# Mutating a minibinder against the UPF0738 protein GTNG_0708

Target, GTNG_0708 from Geobacillus thermodenitrificans: MSNKVTVERAERKDGRLWLYADNVPVPLVHVTPKRHMLVDSDALAFVYILETDDRFLYVIIPKQWWPELKAAFAEGEPIWLESEGMALELEQFGEELAYLLENIRDNANYGETFEQAVQEVFFAE

Starting 78-residue minibinder: EKKITIASKKEIEKLLERIVEDAMEVKEELKEAKNDEEARKKLKKRLEMLLELIEDSANIPEDAEHVIRLIKKILKEN

This is the structural model for those sequences.
């Protein structure tokens, strides 16, 4: 069983960005948002860390949903994960994304492909 | 089972700092759970999960060795 939870759909609704994933292996009431994000540069994805009773889960947000992330980030909208009719706010998502975007712009050596993808979505005019 | 490729030294350092903070919190909770075997099992599992988080990342530097030793020492002593 993979610890990666891939976002299959994203939608801005009612002042929130909703991320939808199948295959979350536990009910979201038993999940703690860790308030920490990473980049997976090879996967062209942002990663949000979740904690469960027996493992960390990695919410993978691939490039196809970055336009929705940009829109929510620009408006300061909270980001929510939905699975099986339950909902979990990904706490401090905006702060973590801001840190990562600033780090990427400071040429932290994320690789040309990833840096170009971020430039195209988040920093285009 | 592909690892998460963390390319940035700043990201790696921030992640390791968070892992140390979590490990130290667990260490304190273990002191308070001396006679609660179920609580101690859960706390030790959290430490093992922190070791797995380090291993899930492809580019963790040699500085992670100090963090791994910290976590293993807490496990050994409890």
């Amino acid at each position: 069983m993979s610890n990666k939870v891939t976002v299959e759909r994203a939608e801005r609704k009612d002042g929130r960005l909703w991320l939808y994933a199948d295959n979350v292996p536990v009910p979201l009431v038993h999940v703690t948002p860790k308030r920490h994000m990473l980049v997976d540069s090879d996967a062209l994805a942002f990663v949000y860390i979740l904690e469960t009773d027996d493992r960390f889960l990695y919410v993978i947000i691939p490039k196809q949903w970055w336009p929705e992330l940009k829109a929510a980030f620009a408006e300061g909208e909270p980001i929510w994960l939905e699975s099986e009719g339950m909902a979990l706010e990904l706490e401090q998502f905006g702060e973590e994304l801001a840190y990562l975007l600033e780090n990427i712009r400071d040429n932290a050596n994320y690789g040309e492909t990833f840096e170009q993808a971020v430039q195209e979505v988040f920093f285009a005019e | 089972e592909k690892k998460i490729t963390i390319a940035s030294k700043k990201e790696i350092e921030k992640l390791l700092e968070r892992i140390v903070e979590d490990a130290m919190e667990v260490k304190e909770e273990l002191k308070e759970a001396k006679n609660d075997e179920e609580a101690r099992k859960k706390l030790k599992k959290r430490l093992e999960m922190l070791l797995e988080l380090i291993e899930d990342s492809a580019n963790i530097p040699e500085d992670a060795e100090h963090v791994i030793r910290l976590i293993k020492k807490i496990l050994k002593e409890n």

Structures and effects alike were derived by computation, and none was measured in an experiment.

The site spanned the target's strands and the helices and loops beside them. The binder's N-terminal loop ran along target D40, S41 and D42 toward N103 and Y110. Its first helix crossed target K34, H36, V39, E96, Y99 and L100, while its second lay against target E51, D54, F56 and Y58.

## Round 1: E1G, T5N and I12T

Together, E1G, T5N and I12T were computed to be neutral. Like threonine, the binder's N5 hydrogen-bonded to target S41 and D42, although its backbone bond to D40 disappeared. G1 gained a backbone bond to target S2, and position 12 made no steady contact either way.

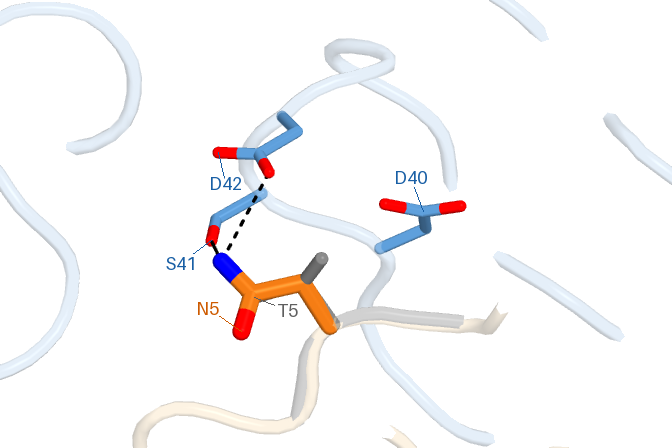
T5N beside target D40, S41 and D42, with the old side chain gray, the new one orange and target residues blue. Throughout, dashed lines are the polar contacts of just the one model drawn; the text goes by what most predictions agree on, which may be fewer bonds.

## Round 2: I6F and K14N

With I6F and K14N, the design was predicted to bind far worse. F6 still rested on target L38, while N14 kept target Y99 but lost H36 and the salt bridge to E96. Binder T5 and E11 also lost contacts. The larger ring may have displaced the loop, but neither mutation was tested alone.

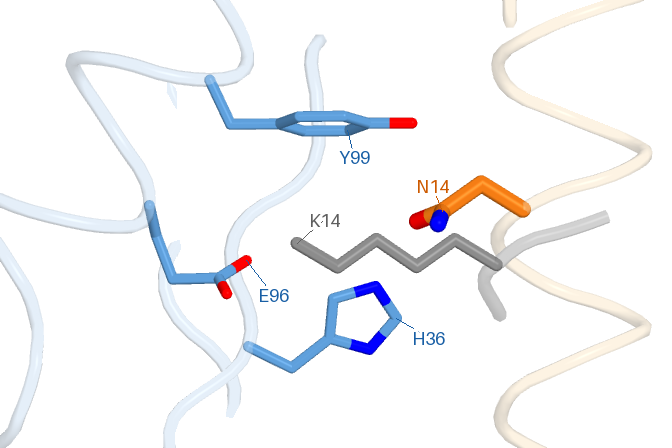
K14N beside target H36, E96 and Y99.

## Round 3: K3E and S8A

K3E with S8A left predicted binding about the same. Where lysine had only grazed the surface, E3 engaged target S2, N3, K4 and Y58. A8 lost serine's hydrogen bond to target N103, and binder T5 lost its bond to target S41, so gains and losses may have cancelled.

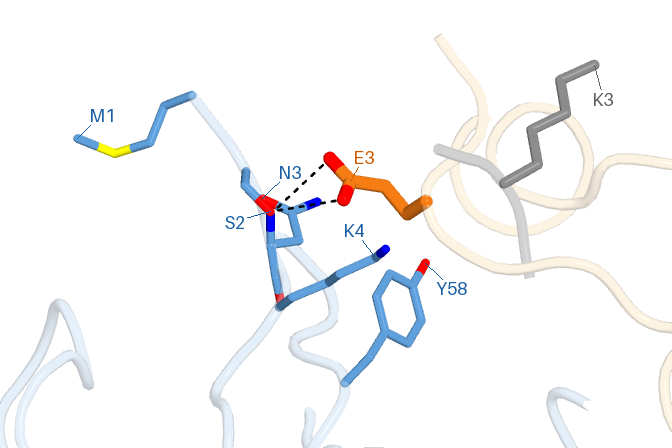
K3E near target S2, N3, K4 and Y58.

## Round 4: K14R

K14R made no appreciable computed difference. In the first helix, arginine reproduced lysine's salt bridge to target E96 and its packing against H36 and Y99, as suits another long, positive side chain.

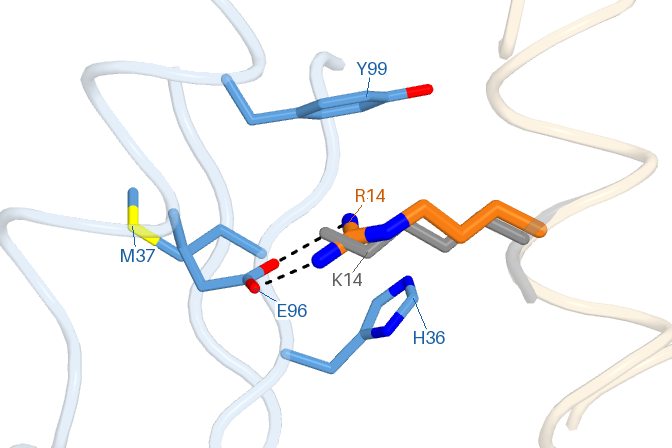
K14R among target H36, E96 and Y99.

## Round 5: K14L

K14L was also computed to be neutral. Leucine gave up the salt bridge to target E96 but still lay against H36 and Y99, suggesting that covering these rings was enough without a charge.

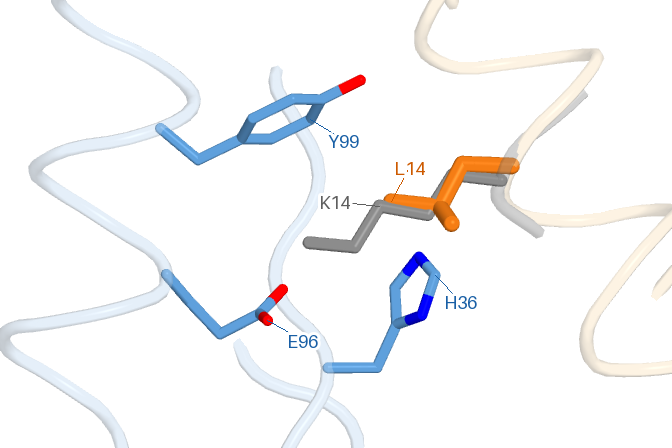
K14L with target H36, E96 and Y99.

## Round 6: T5K, S8D and E11Q

The combination of T5K, S8D and E11Q was computed to be unfavorable. K5 lost threonine's hydrogen bonds along target D40 to D42. D8 added bonds to target N107 and N109, and Q11 kept glutamate's contacts without its charge. The loosened loop and the change at position 11 were both plausible causes. The starting sequence remained the best design so far.

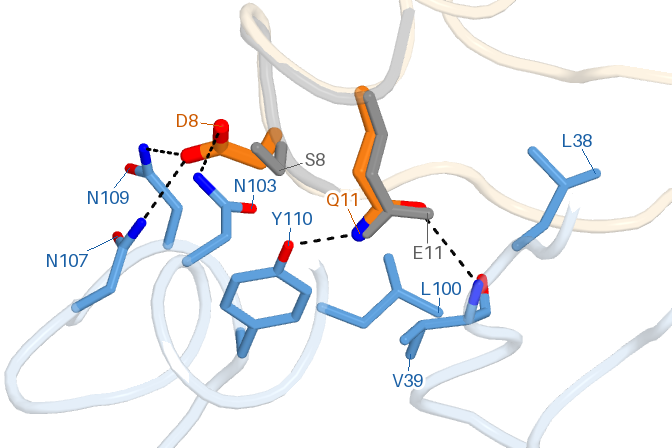
E11Q and S8D near target V39, L100, N103, N107, N109 and Y110.

## Round 7: K14R and R18M

Pairing K14R with R18M gave a design predicted to bind slightly better, and both were carried forward. R14 kept target E96 and Y99. Further along the helix, M18 traded arginine's hydrogen bonds to target K34, R35 and H36 for packing on K34 and H36. An uncharged chain may suit that basic patch, though the small gain could depend on the pairing.

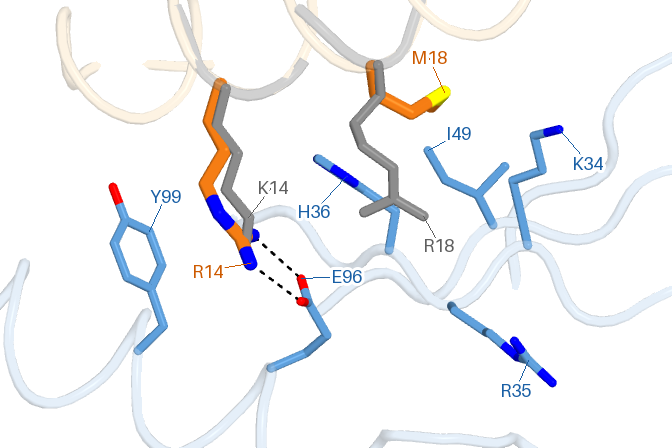
R18M and K14R beside target K34, R35, H36, E96 and Y99.

## Round 8: A7Y and E11I

A7Y with E11I was predicted to bind about as well as the best design so far. I11 lost glutamate's hydrogen bonds to target V39 and Y110 but nestled against Y99, L100 and Y110. Binder Y7 added packing on target S41 and a hydrogen bond to D42, possibly compensating.

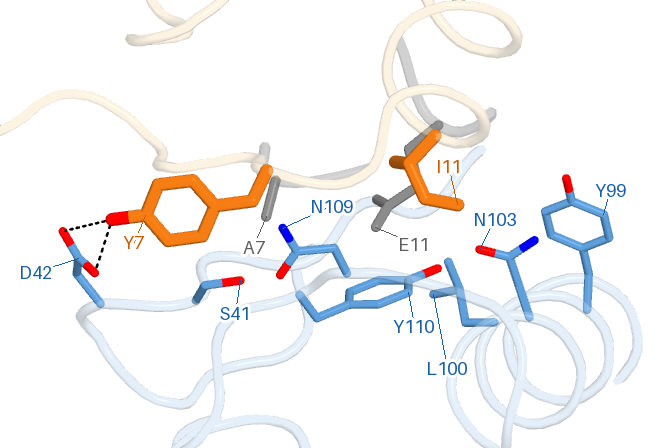
E11I and A7Y with target S41, D42, Y99, L100 and Y110.

## Round 9: K10E

The computed effect of K10E was negligible. At the start of the first helix, packing against target N103 gave way to a hydrogen bond with N107. These neutral amides apparently tolerated either charge.

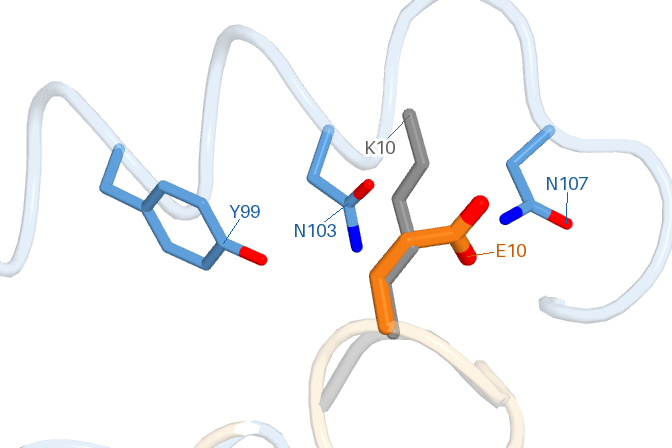
K10E near target Y99, N103 and N107.

## Round 10: E11Q

On its own, E11Q was computed to be unfavorable. Glutamine preserved the hydrogen bonds to target Y110 and the V39 backbone but lost packing on V39, and binder A7, K10 and L15 also lost contacts. The carboxylate, a stronger hydrogen-bond acceptor, may have seated the helix better than the amide.

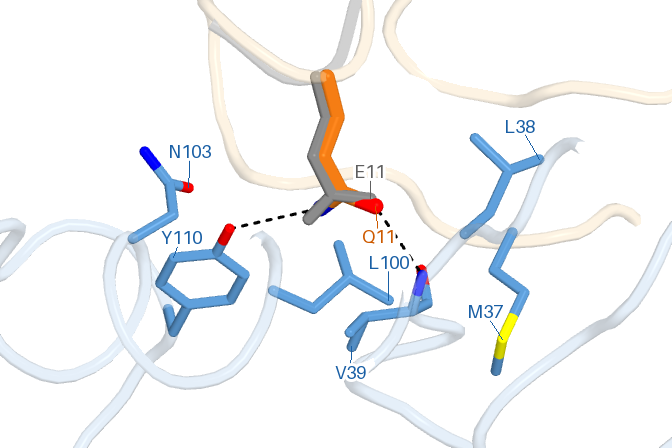
E11Q beside target V39, L100 and Y110.

## Round 11: S8D, R46K and S57T

With S8D, R46K and S57T, the binder was predicted to bind better and became the best design so far. Serine had hydrogen-bonded to target N103, whereas D8 reached N103, N107 and N109, whose amides are natural donors to a carboxylate. K46 kept the salt bridge to target E51, and position 57 still made no steady contact. D8 offered the likeliest explanation, but it was never isolated and had also been part of round 6's unfavorable combination.

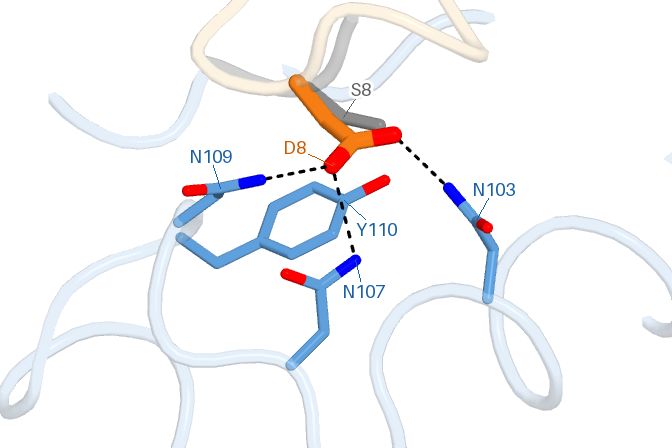
S8D among target N103, N107, N109 and Y110.

## Round 12: A7R

A7R left predicted binding essentially unchanged. Alanine had scarcely reached the target, while arginine lay against target S41 and Y110 and formed a salt bridge with D42. Binder D8 lost its bond to target N109, perhaps offsetting this.

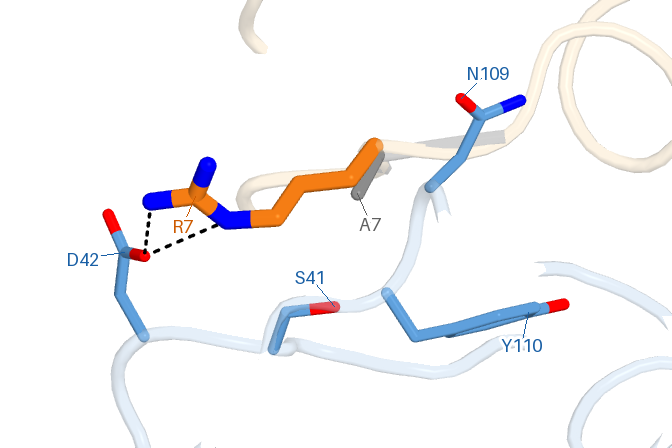
A7R near target S41, D42, N109 and Y110.

## Round 13: T5Y and K45R

T5Y and K45R together were computed to be neutral. Y5 retained the backbone bonds to target D40 and S41 but lost threonine's bond to D42. In the second helix, R45 added a bond to the backbone of target D54, while binder K46 lost its salt bridge.

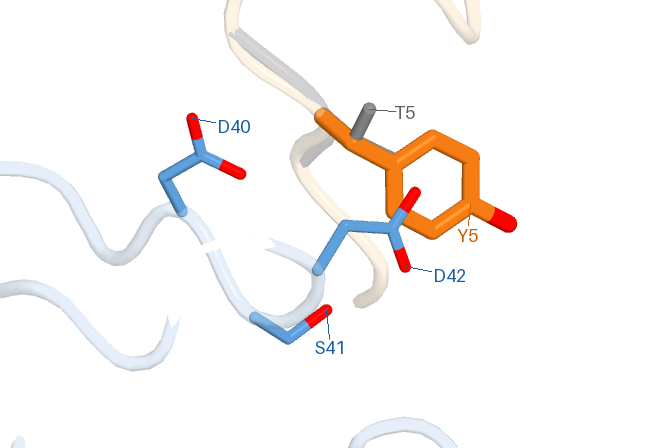
T5Y beside target D40, S41 and D42.

## Round 14: T5N

T5N alone produced no clear change in predicted binding. Asparagine held on to target D40 and D42 while losing the backbone pairing with S41, so the loop seemed able to spare part of this network.

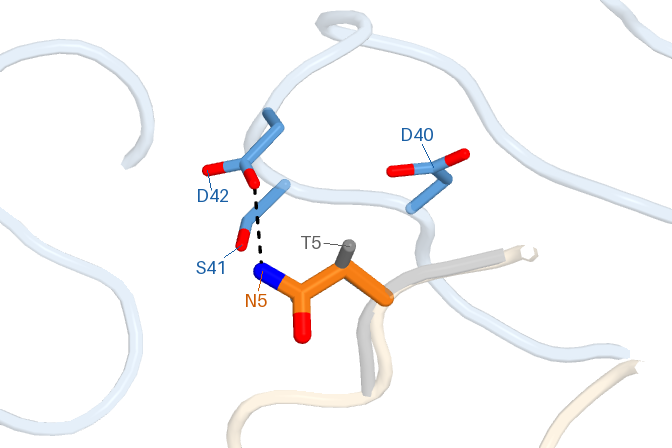
T5N with target D40, S41 and D42.

## Round 15: D8H and R14Y

D8H with R14Y was computed to be slightly unfavorable. H8 kept the hydrogen bond to target N107 but lost those to N103 and N109. Y14 still covered target H36 and Y99, with a hydrogen bond to E96 replacing the salt bridge. Since that bridge had been dispensable in round 5, position 8 was the likelier cause.

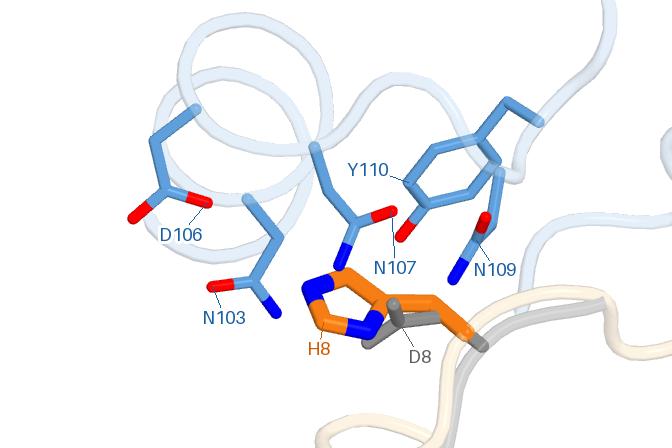
D8H near target N103, N107, N109 and Y110.

## Round 16: I4N, E11M and L53I

The design carrying I4N, E11M and L53I was predicted to bind far worse. N4 lost isoleucine's packing on target D40, V47 and Y58, and neighboring binder T5 lost its hydrogen bonds. M11 lacked glutamate's bonds to target V39 and Y110, whereas I53 kept target F56 and Y58 and added I49. This suggested that the loop and first helix had loosened, though the blame could not be divided.

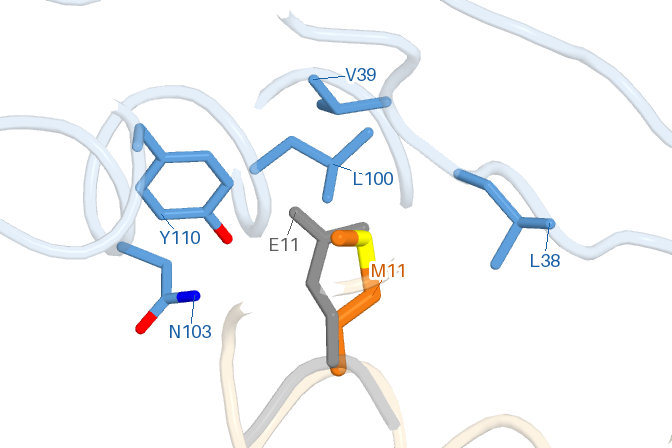
E11M beside target L38, V39, L100 and Y110.

## Round 17: K10E and M18R

K10E with M18R was computed to be neutral. Position 10 stayed at the fringe of the interface. R18 exchanged methionine's packing for a bond to the backbone of target K34, close to that lysine's positive charge. Any preference for methionine therefore looked weak or dependent on context.

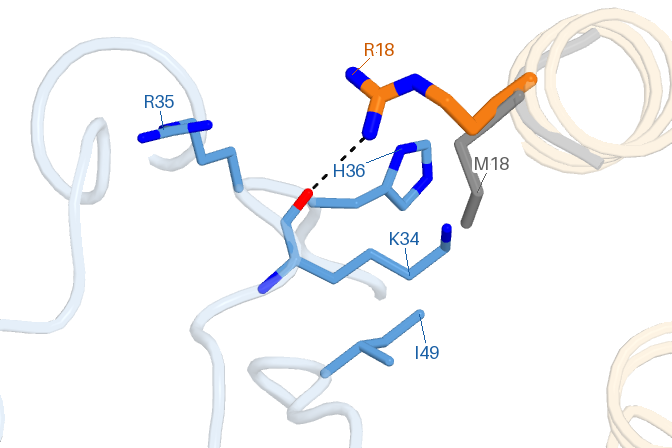
M18R near target K34, R35 and H36.

## Round 18: A58I

A58I was computed to be slightly favorable and was kept. Neither side chain made steady target contact from this loop after the second helix. Binder M49 gained packing on target D53, but the contacts did not clearly explain the result.

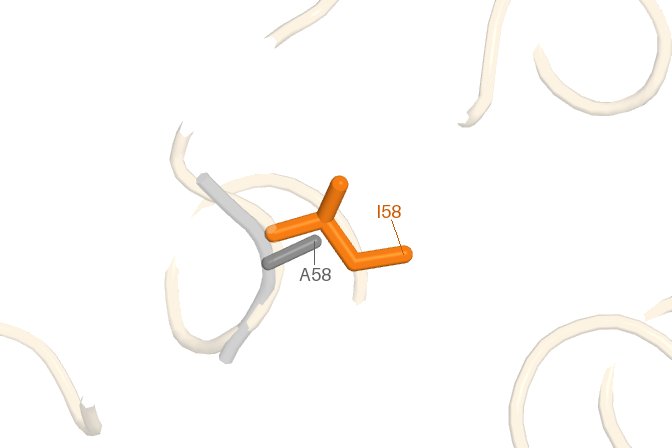
A58I, with no target residue close enough to be drawn.

## The final design and what the predictions favored

The best design overall carried S8D, K14R, R18M, R46K, S57T and A58I. It was predicted to bind far better than the start, with a confidently modelled interface.

Final sequence: EKKITIADKKEIERLLEMIVEDAMEVKEELKEAKNDEEARKKLKKKLEMLLELIEDTINIPEDAEHVIRLIKKILKEN

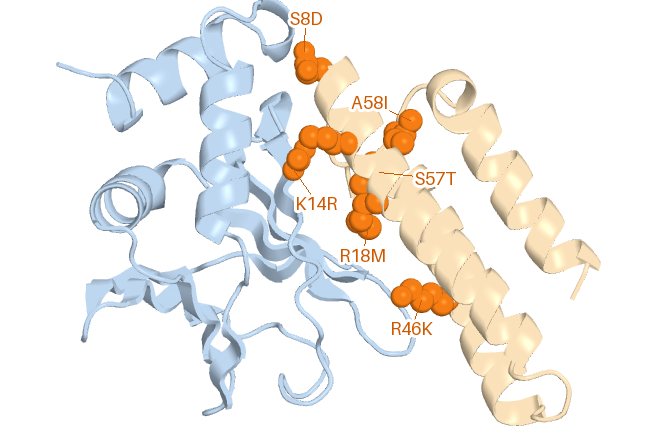
The final complex, with the target pale blue, the binder pale orange and side chains that differ from the start as orange spheres.

In the binder's N-terminal loop, the predictions favored keeping the aliphatic I4 and I6 against target Y58 and L38. Position 5 accepted threonine, asparagine or tyrosine, all of which kept hydrogen bonds along target D40 to D42. The best designs placed aspartate at position 8, among target N103, N107 and N109.

In the first helix, they favored glutamate at 11 against target V39 and Y110, although isoleucine was tolerated alongside A7Y. Position 14 took lysine, arginine or leucine over target H36 and Y99, and methionine at 18 held at most a slight edge. The second helix consistently supplied hydrophobic M49, L50 and L53 around target F56 and Y58, with a basic residue at 46 near target E51, though these were little tested.

The clearest single mutation to avoid was E11Q. I4N, T5K, I6F, D8H, E11M and K14N were suspect, but appeared only in combinations. Extra contacts from positions 3, 7 and 45 brought no predicted gain in the designs that made them.